# A minibinder against the bacterial SMC protein

The starting design is a 93-residue minibinder that rests its first two helices, and the loop between them, against a helical surface of the bacterial chromosome segregation protein SMC.

Target sequence: METMRARVESIDESVARLSERIEDAAMRAQQTRAEFETEQGRIGELDQGEVGLDEHHERTVAALRLADERVAELQSAERAAERQVASLRARIDALAVGLQRKDGRRGWRSRSRALELSVRSPNW

Starting binder sequence: STIESGEKTIKEANKILEEAAASETPPGPSDEIALQILKDTVEDAAQSVIEAAAKVDPESKEGLQLKATLAQLNEVIGKTEAQIEENKKQMSQ

Structure prediction before any mutation:
Amino acid sequence: METMRARVESIDESVARLSERIEDAAMRAQQTRAEFETEQGRIGELDQGEVGLDEHHERTVAALRLADERVAELQSAERAAERQVASLRARIDALAVGLQRKDGRRGWRSRSRALELSVRSPNW
Amino acid sequence: STIESGEKTIKEANKILEEAAASETPPGPSDEIALQILKDTVEDAAQSVIEAAAKVDPESKEGLQLKATLAQLNEVIGKTEAQIEENKKQMSQ
Repeated sequence: METMRARVESIDESVARLSERIEDAAMRAQQTRAEFETEQGRIGELDQGEVGLDEHHERTVAALRLADERVAELQSAERAAERQVASLRARIDALAVGLQRKDGRRGWRSRSRALELSVRSPNW
Repeated sequence: STIESGEKTIKEANKILEEAAASETPPGPSDEIALQILKDTVEDAAQSVIEAAAKVDPESKEGLQLKATLAQLNEVIGKTEAQIEENKKQMSQ
């Protein structure tokens, strides 16, 4: 049980880091797209455009596609980690229920103690 | 896998860098944009490899492969930084 709980905590930390990395990567990709679209608009207004505009465009598009693939991979990794945490938490909960049954009482005694500890208002 | 994703990133980033270095067209603002997003992307891939390596025995087959992949990603980051600096030098002339 201790080892399984430690794994859940480690995976939860990984999910938090993945969520932060996803937000950072998506923000940077979005900012880069906005800058790219602004530069394309400016170049189009100059009419002549710079020589080699197609090369610059292709390299920028390639970099953006690679960034988009990273975001998708991070999102997939986040979903996989979330599924693993849910599975481990369910196993921890099942083990905890089994321990309460072994103690001879499940449900109302645990709920009664939790309610007693959690009650802050005398209106019930 | 993280190794396969890292190797794909290395291959595609090196292609972009090779084309940027071979270009006869002077660098412009769009080249700076492309290289900056490439650097950010490769750094993110390197972070994934670091985290994956932390979860395995560093002397296992997978651990050694992750270490090798990280070394390659760091090399690509260095190349990207060098290209950014070279482009900035040319653009300020």

Binder helix 2 supplies most of the interface. Its I33, A34, I37 and T41 lie against a patch that includes target T32, T60, A63 and A67, while its acidic D40, D44 and E51 pair with target arginines R21, R28 and R70. Helix 1 runs along target A62, L66, E69 and E73, and the loop meets target G52, E55 and H56.

All structures and binding outcomes here are computed predictions, and none has been measured. Each variant carries substitutions in the binder and is compared with the working design, the best one up to that point.

## Helix 2 and the loop before it

If the binder carried A45→Y and Q47→H, would its predicted binding get stronger?

Prediction: No, it would weaken sharply. Binder A45 lies against target R70, and binder Q47 against target R21. The variant cannot be placed reliably on the target, so its contacts offer no explanation and neither substitution can be singled out.

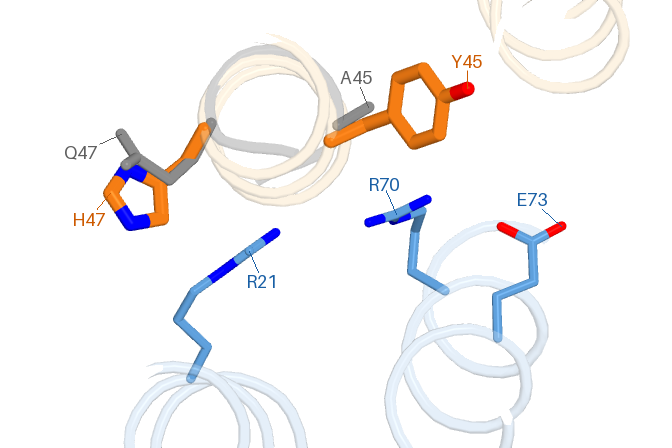
A45→Y and Q47→H laid onto the earlier pose near target R21, R70 and E73, with old side chains gray, new ones orange and target residues blue. The close-ups each come from a single predicted structure, whose polar contacts are dashed; the discussion ignores those that don't recur across predictions.

Do A20→V and P26→F make the modelled association less stable?

Prediction: Yes, much less stable. Binder A20 and P26 only graze target R59 and H56, respectively, and the variant has no dependable bound arrangement. Added bulk might disturb the end of helix 1 or the loop, but that is conjecture.

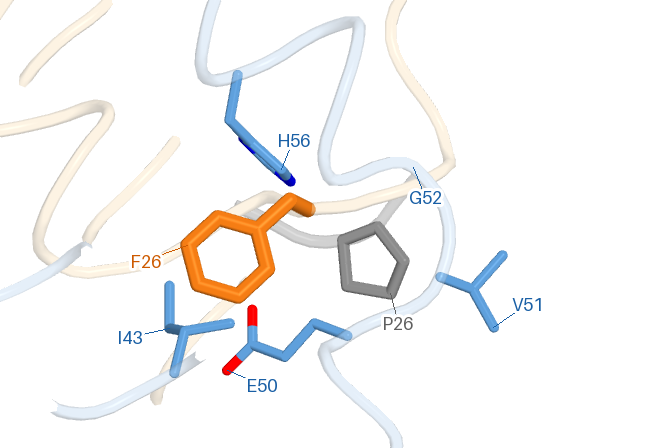
P26→F laid onto the earlier pose near target V51, G52 and H56.

If we make I33→M and K55→E, do we lose predicted affinity?

Prediction: No, we gain a great deal. Binder I33 touches target T32 and E35, whereas M33 lies along target E35, F36 and E39. Long, flexible methionine plausibly suits the aromatic ring it now reaches. The binder's new E55 only brushes target R7, though its reversed charge may also help. This variant, with both substitutions, becomes the working design.

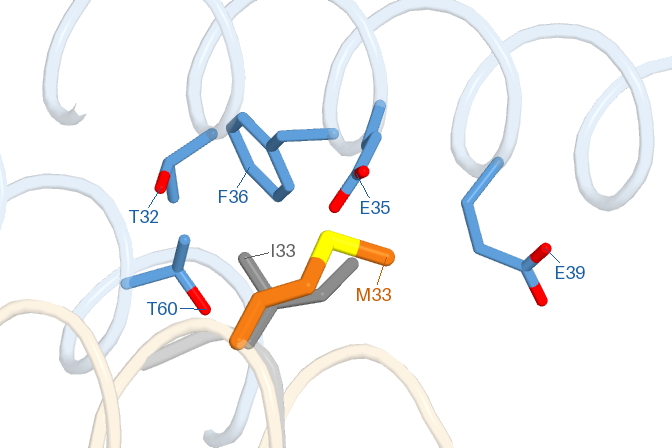
I33→M beside target T32, E35, F36 and E39.

Should the variant with D44→M and E55→V be considered a downgrade from the working design?

Prediction: Yes, a large downgrade. Binder D44 forms salt bridges with target R21 and R70, while binder E55 hardly engages the target. No trustworthy placement emerges for the variant. Methionine cannot form those bridges, which is a likely cause, although the substitutions are not tested separately.

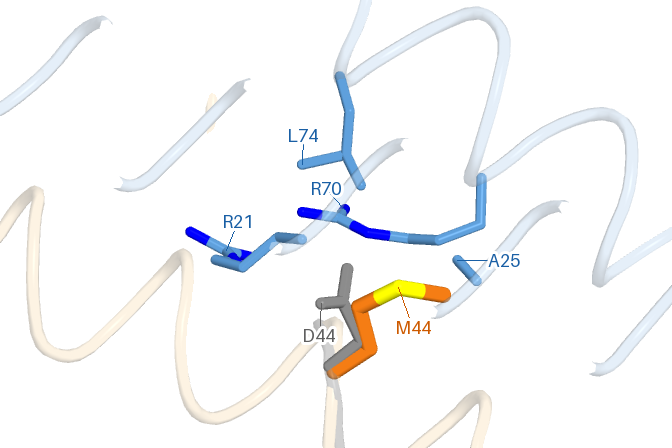
D44→M laid onto the earlier pose near target R21, A25, R70 and L74.

## The middle of the interface

If the binder carried E12→Q and D40→F, would its predicted binding get stronger?

Prediction: Yes, it would get stronger. In the working design, binder E12 touches target L66 and pairs with target R65; Q12 keeps only the leucine contact. Binder D40 forms a salt bridge with target R28, whereas F40 spreads across target D24, A25 and R28. The surface covered by the ring may outweigh the lost charge pairs, though the gain belongs to the substitutions jointly. Both are carried into the working design.

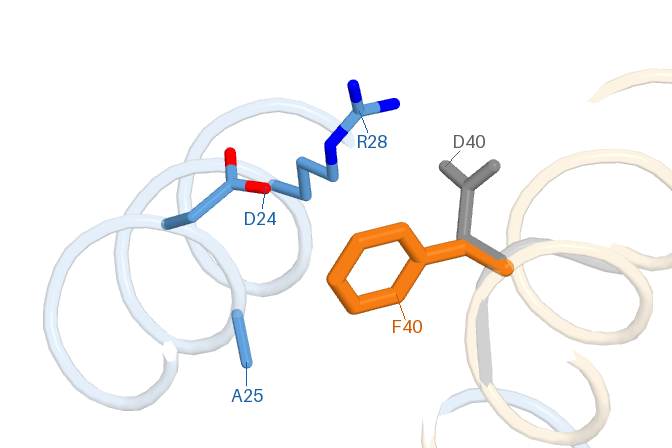
D40→F beside target D24, A25 and R28.

Do Q12→M and P26→S make the modelled association less stable?

Prediction: No, stability is about the same. Binder M12 rests on target L66 as glutamine does, and binder S26 stays at the fringe of target H56 as proline does. Neither finds a new partner, and the working design is unchanged.

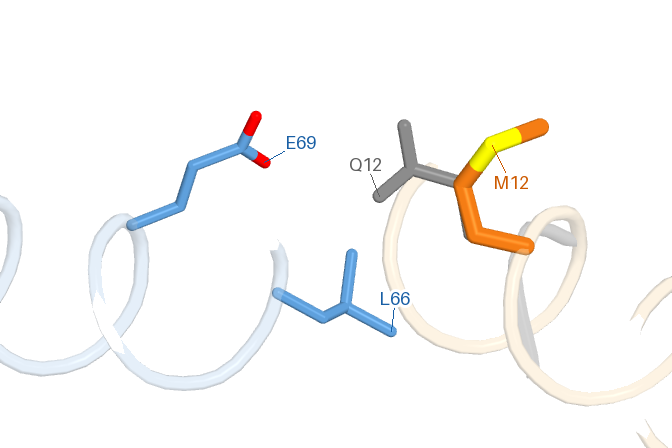
Q12→M beside target L66 and E69.

If we make I37→V and F40→I, do we lose predicted affinity?

Prediction: Yes, affinity falls steeply. Binder I37 reaches target R28, T32, A63 and A67; the shorter valine picks up target L64 but gives up R28 and A67. Binder I40 retains target R28 while losing D24 and A25, and the hydrogen bond from binder S23 to target E55 disappears. Both new side chains are hydrophobic, which suggests that size and shape matter as well.

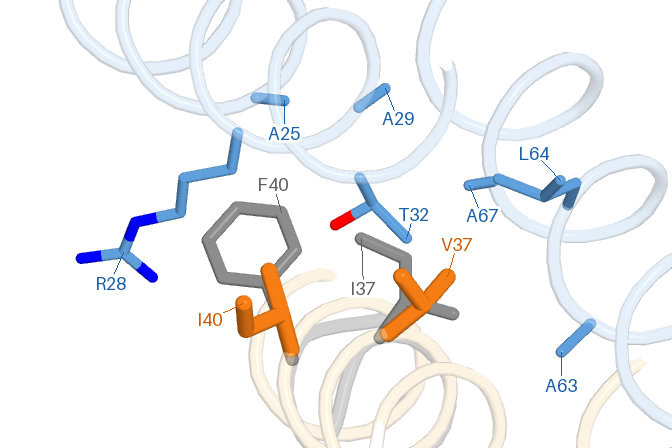
I37→V and F40→I among target A25, R28, T32, A63, L64 and A67.

Is the variant with M33→E and F40→K expected to be a downgrade?

Prediction: Yes, a severe one. Binder M33 lies against target E35, F36 and E39, and binder F40 covers target D24, A25 and R28. The variant has no reliable pose, but it would presumably bring glutamate near the target's glutamates and lysine near its arginine, trading nonpolar contact for repulsion.

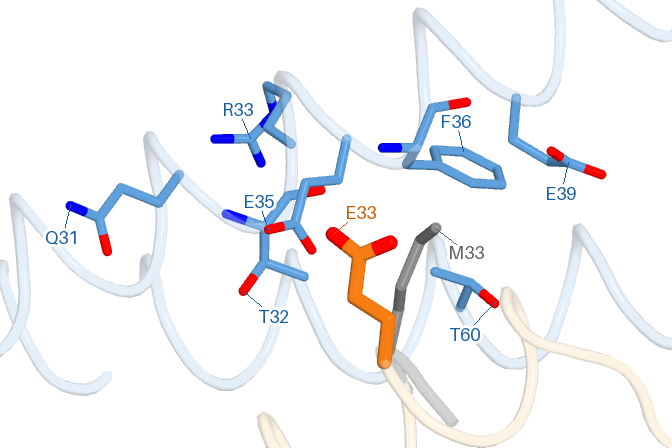
M33→E laid onto the earlier pose near target E35, F36 and E39.

If the binder carried I37→F and E51→K, would its predicted binding get stronger?

Prediction: No, it would weaken greatly. Binder E51 forms salt bridges with target R17 and R21, whereas K51 faces them with a like charge. Binder F37 exchanges target T32 and A63 for A29 and L64. Binder I16, T25 and P29 also lose contacts, while binder M33 gains target T32. Repulsion, a shift forced by the ring, or both could account for the loss.

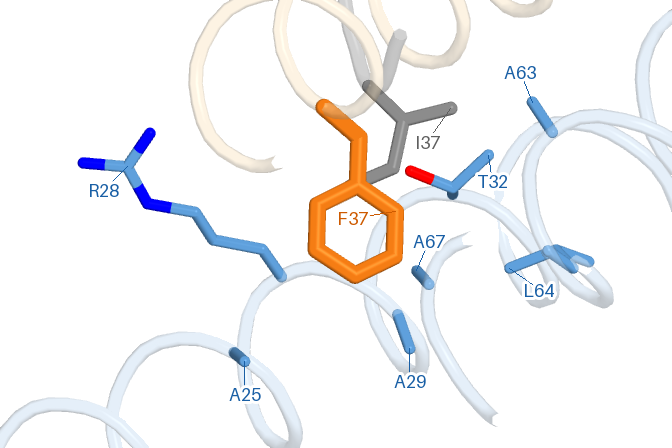
I37→F among target R28, A29, T32, A63, L64 and A67.

## The edges of the interface

Do P29→F and S30→A make the modelled association less stable?

Prediction: No, it is about as stable. Binder F29 touches target E39 as proline does. Binder A30 leans on target H56 instead of F36 and preserves the backbone hydrogen bond to target T60, which apparently needs no serine hydroxyl. Neither substitution is kept.

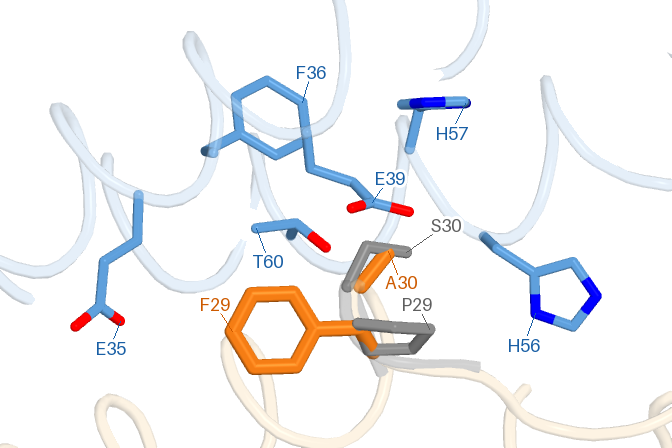
P29→F and S30→A near target F36, E39, H56 and T60.

If we make S5→G and K8→Y, do we lose predicted affinity?

Prediction: No, affinity is essentially kept. Binder G5 loses serine's hydrogen bond to target E73. Binder Y8 replaces lysine's salt bridge to target E69 with a hydrogen bond and lies against target L66 and E69. The changes may offset each other, or each may matter little. The working design stays.

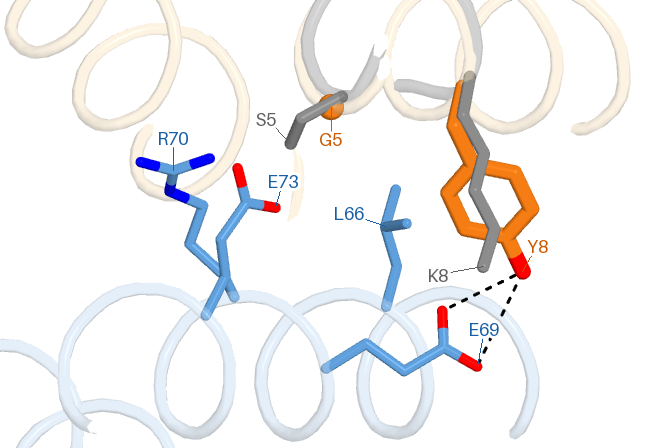
S5→G and K8→Y near target L66, E69 and E73.

## Around the target's arginines

Should the variant with D44→E and Q47→D be considered a downgrade?

Prediction: No, it is essentially a lateral move. Binder E44 preserves the salt bridges to target R21 and R70 and extends to target L74. Binder D47 largely loses glutamine's contact with target R21, while binder T41 gains target A67. Position 44 seems to accept either acid, but the variant is not carried forward.

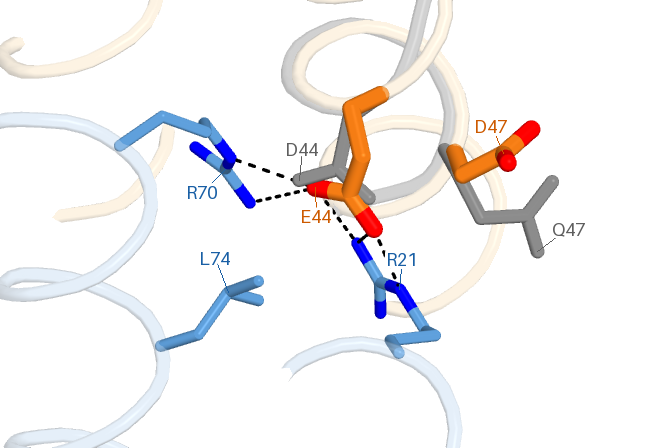
D44→E and Q47→D beside target R21, R70 and L74.

If the binder carried Q12→L and A45→M, would its predicted binding get stronger?

Prediction: No, it would stay about the same. Binder position 12 still meets target L66, and binder position 45 still meets target R70. Since methionine fits, the earlier loss with A45→Y and Q47→H does not imply that position 45 must be small. Neither substitution is adopted.

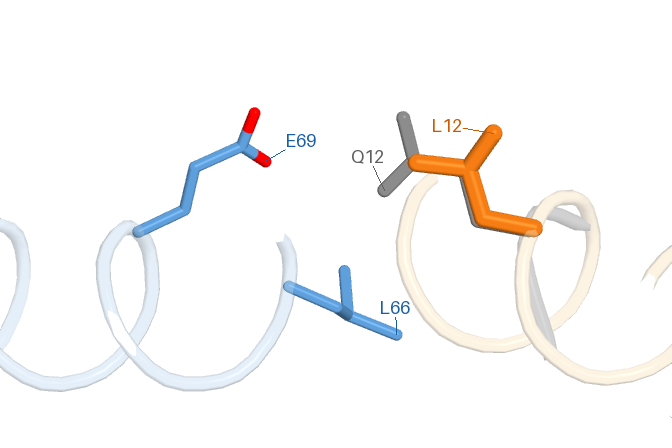
Q12→L beside target L66 and E69.

Do F40→K and Q47→K make the modelled association less stable?

Prediction: Yes, far less stable. Binder F40 covers the patch around target R28, and binder Q47 lies along target R21. The variant cannot be positioned with confidence, but removing the ring and bringing lysines toward those arginines are plausible causes. Both variants containing F40→K fare badly, though neither isolates it.

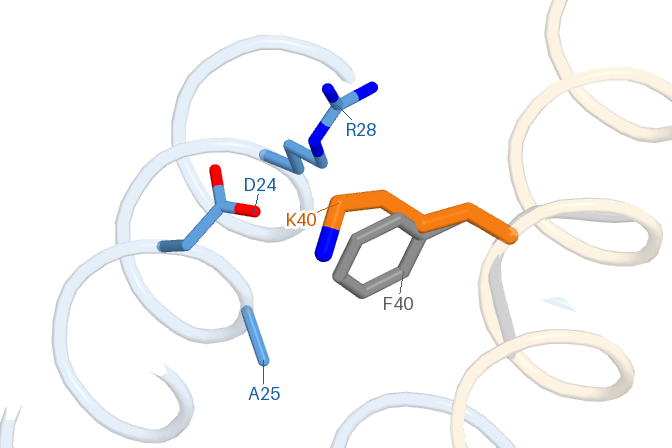
F40→K laid onto the earlier pose near target D24, A25 and R28.

## Helix 1 and the start of helix 2

If we make I16→L and S30→N, do we lose predicted affinity?

Prediction: No, affinity holds about level. Binder L16 keeps target A62 and A63 and adds R59. Binder N30 keeps serine's contacts with target F36 and T60 and adds a hydrogen bond to target Q40. The extra contacts bring no clear benefit, and the working design stands.

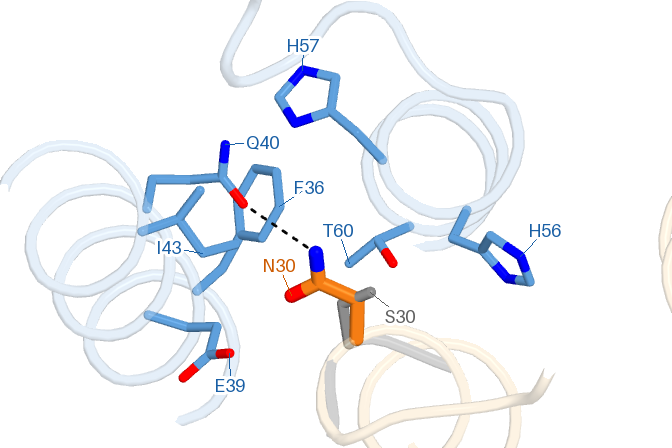
S30→N near target F36, Q40 and T60.

Is the variant with K8→H and E19→S expected to be a downgrade?

Prediction: No, it is a sideways step. Binder H8 trades the salt bridge to target E69 for a hydrogen bond. Binder S19 stays against target R59 and adds hydrogen bonding to it, while binder S5 loses its bond to target E73. These polar exchanges may roughly balance, and they are not retained.

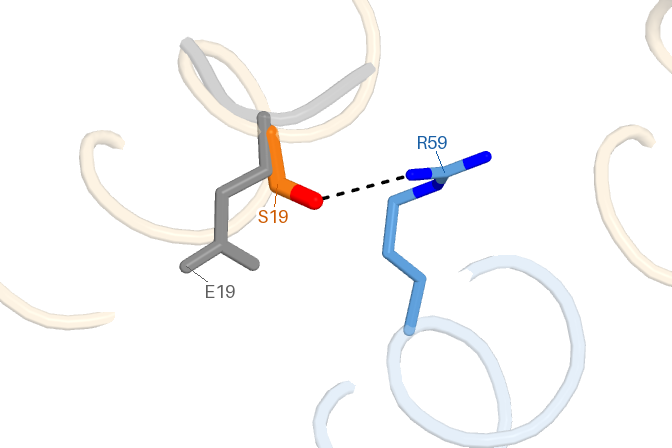
E19→S beside target R59.

If the binder carried A13→G and P29→K, would its predicted binding get stronger?

Prediction: No, it would be much the same. Binder position 13 only skims target L66 as either alanine or glycine. Binder K29 touches target E39 as proline does, with no salt bridge despite the opposite charges. The working design is unchanged.

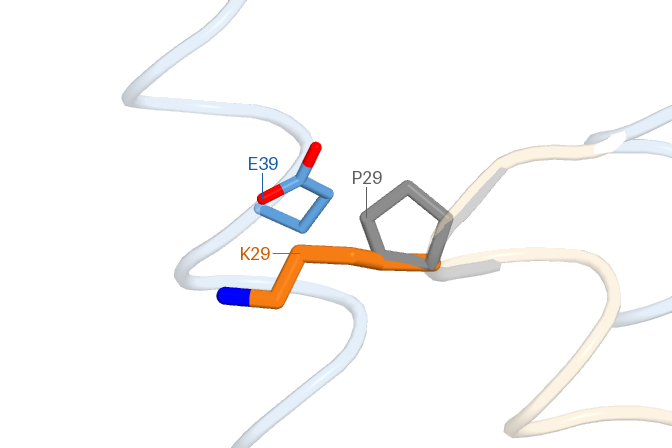
P29→K beside target E39.

## What this target wants from a binder

The best design carries E12→Q, I33→M, D40→F and K55→E. It is predicted to bind far better than the start, and its interface is modelled with confidence.

Final binder sequence: STIESGEKTIKQANKILEEAAASETPPGPSDEMALQILKFTVEDAAQSVIEAAAEVDPESKEGLQLKATLAQLNEVIGKTEAQIEENKKQMSQ

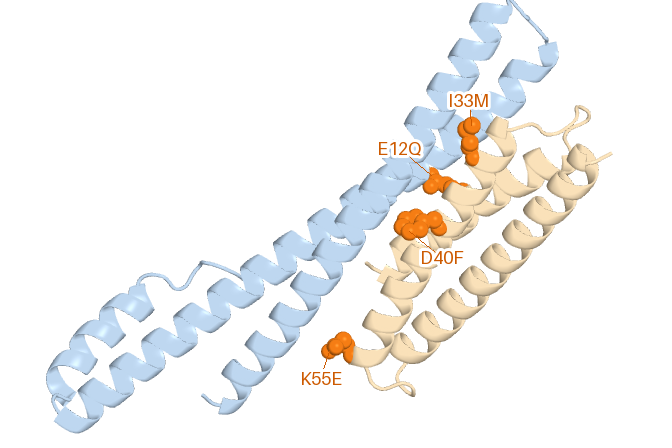
The whole final complex, with the target pale blue, the binder pale orange and the side chains that differ from the start as orange spheres.

The predictions favor a hydrophobic stripe along binder helix 2: methionine at 33 against target F36, isoleucine at 37 between target T32, A63 and A67, and phenylalanine at 40 across target D24, A25 and R28. Beyond it they favor acids, with aspartate or glutamate at binder 44 facing target R21 and R70, and glutamate at binder 51 facing target R17 and R21. Because substitutions come in pairs, these individual preferences are inferences.

Binder positions 8, 12, 29 and 30 appear permissive, accepting several side chains with little predicted change. The predictions disfavor variants that put lysine at binder 40, 47 or 51, put glutamate at 33, remove the acid at 44, shrink 37 and 40 together, or place a ring at 37. A45→Y with Q47→H, and A20→V with P26→F, are also disfavored, for less certain reasons. Overall, the modelled interface rewards well-fitted nonpolar side chains at its center and negative charge toward target R17, R21 and R70.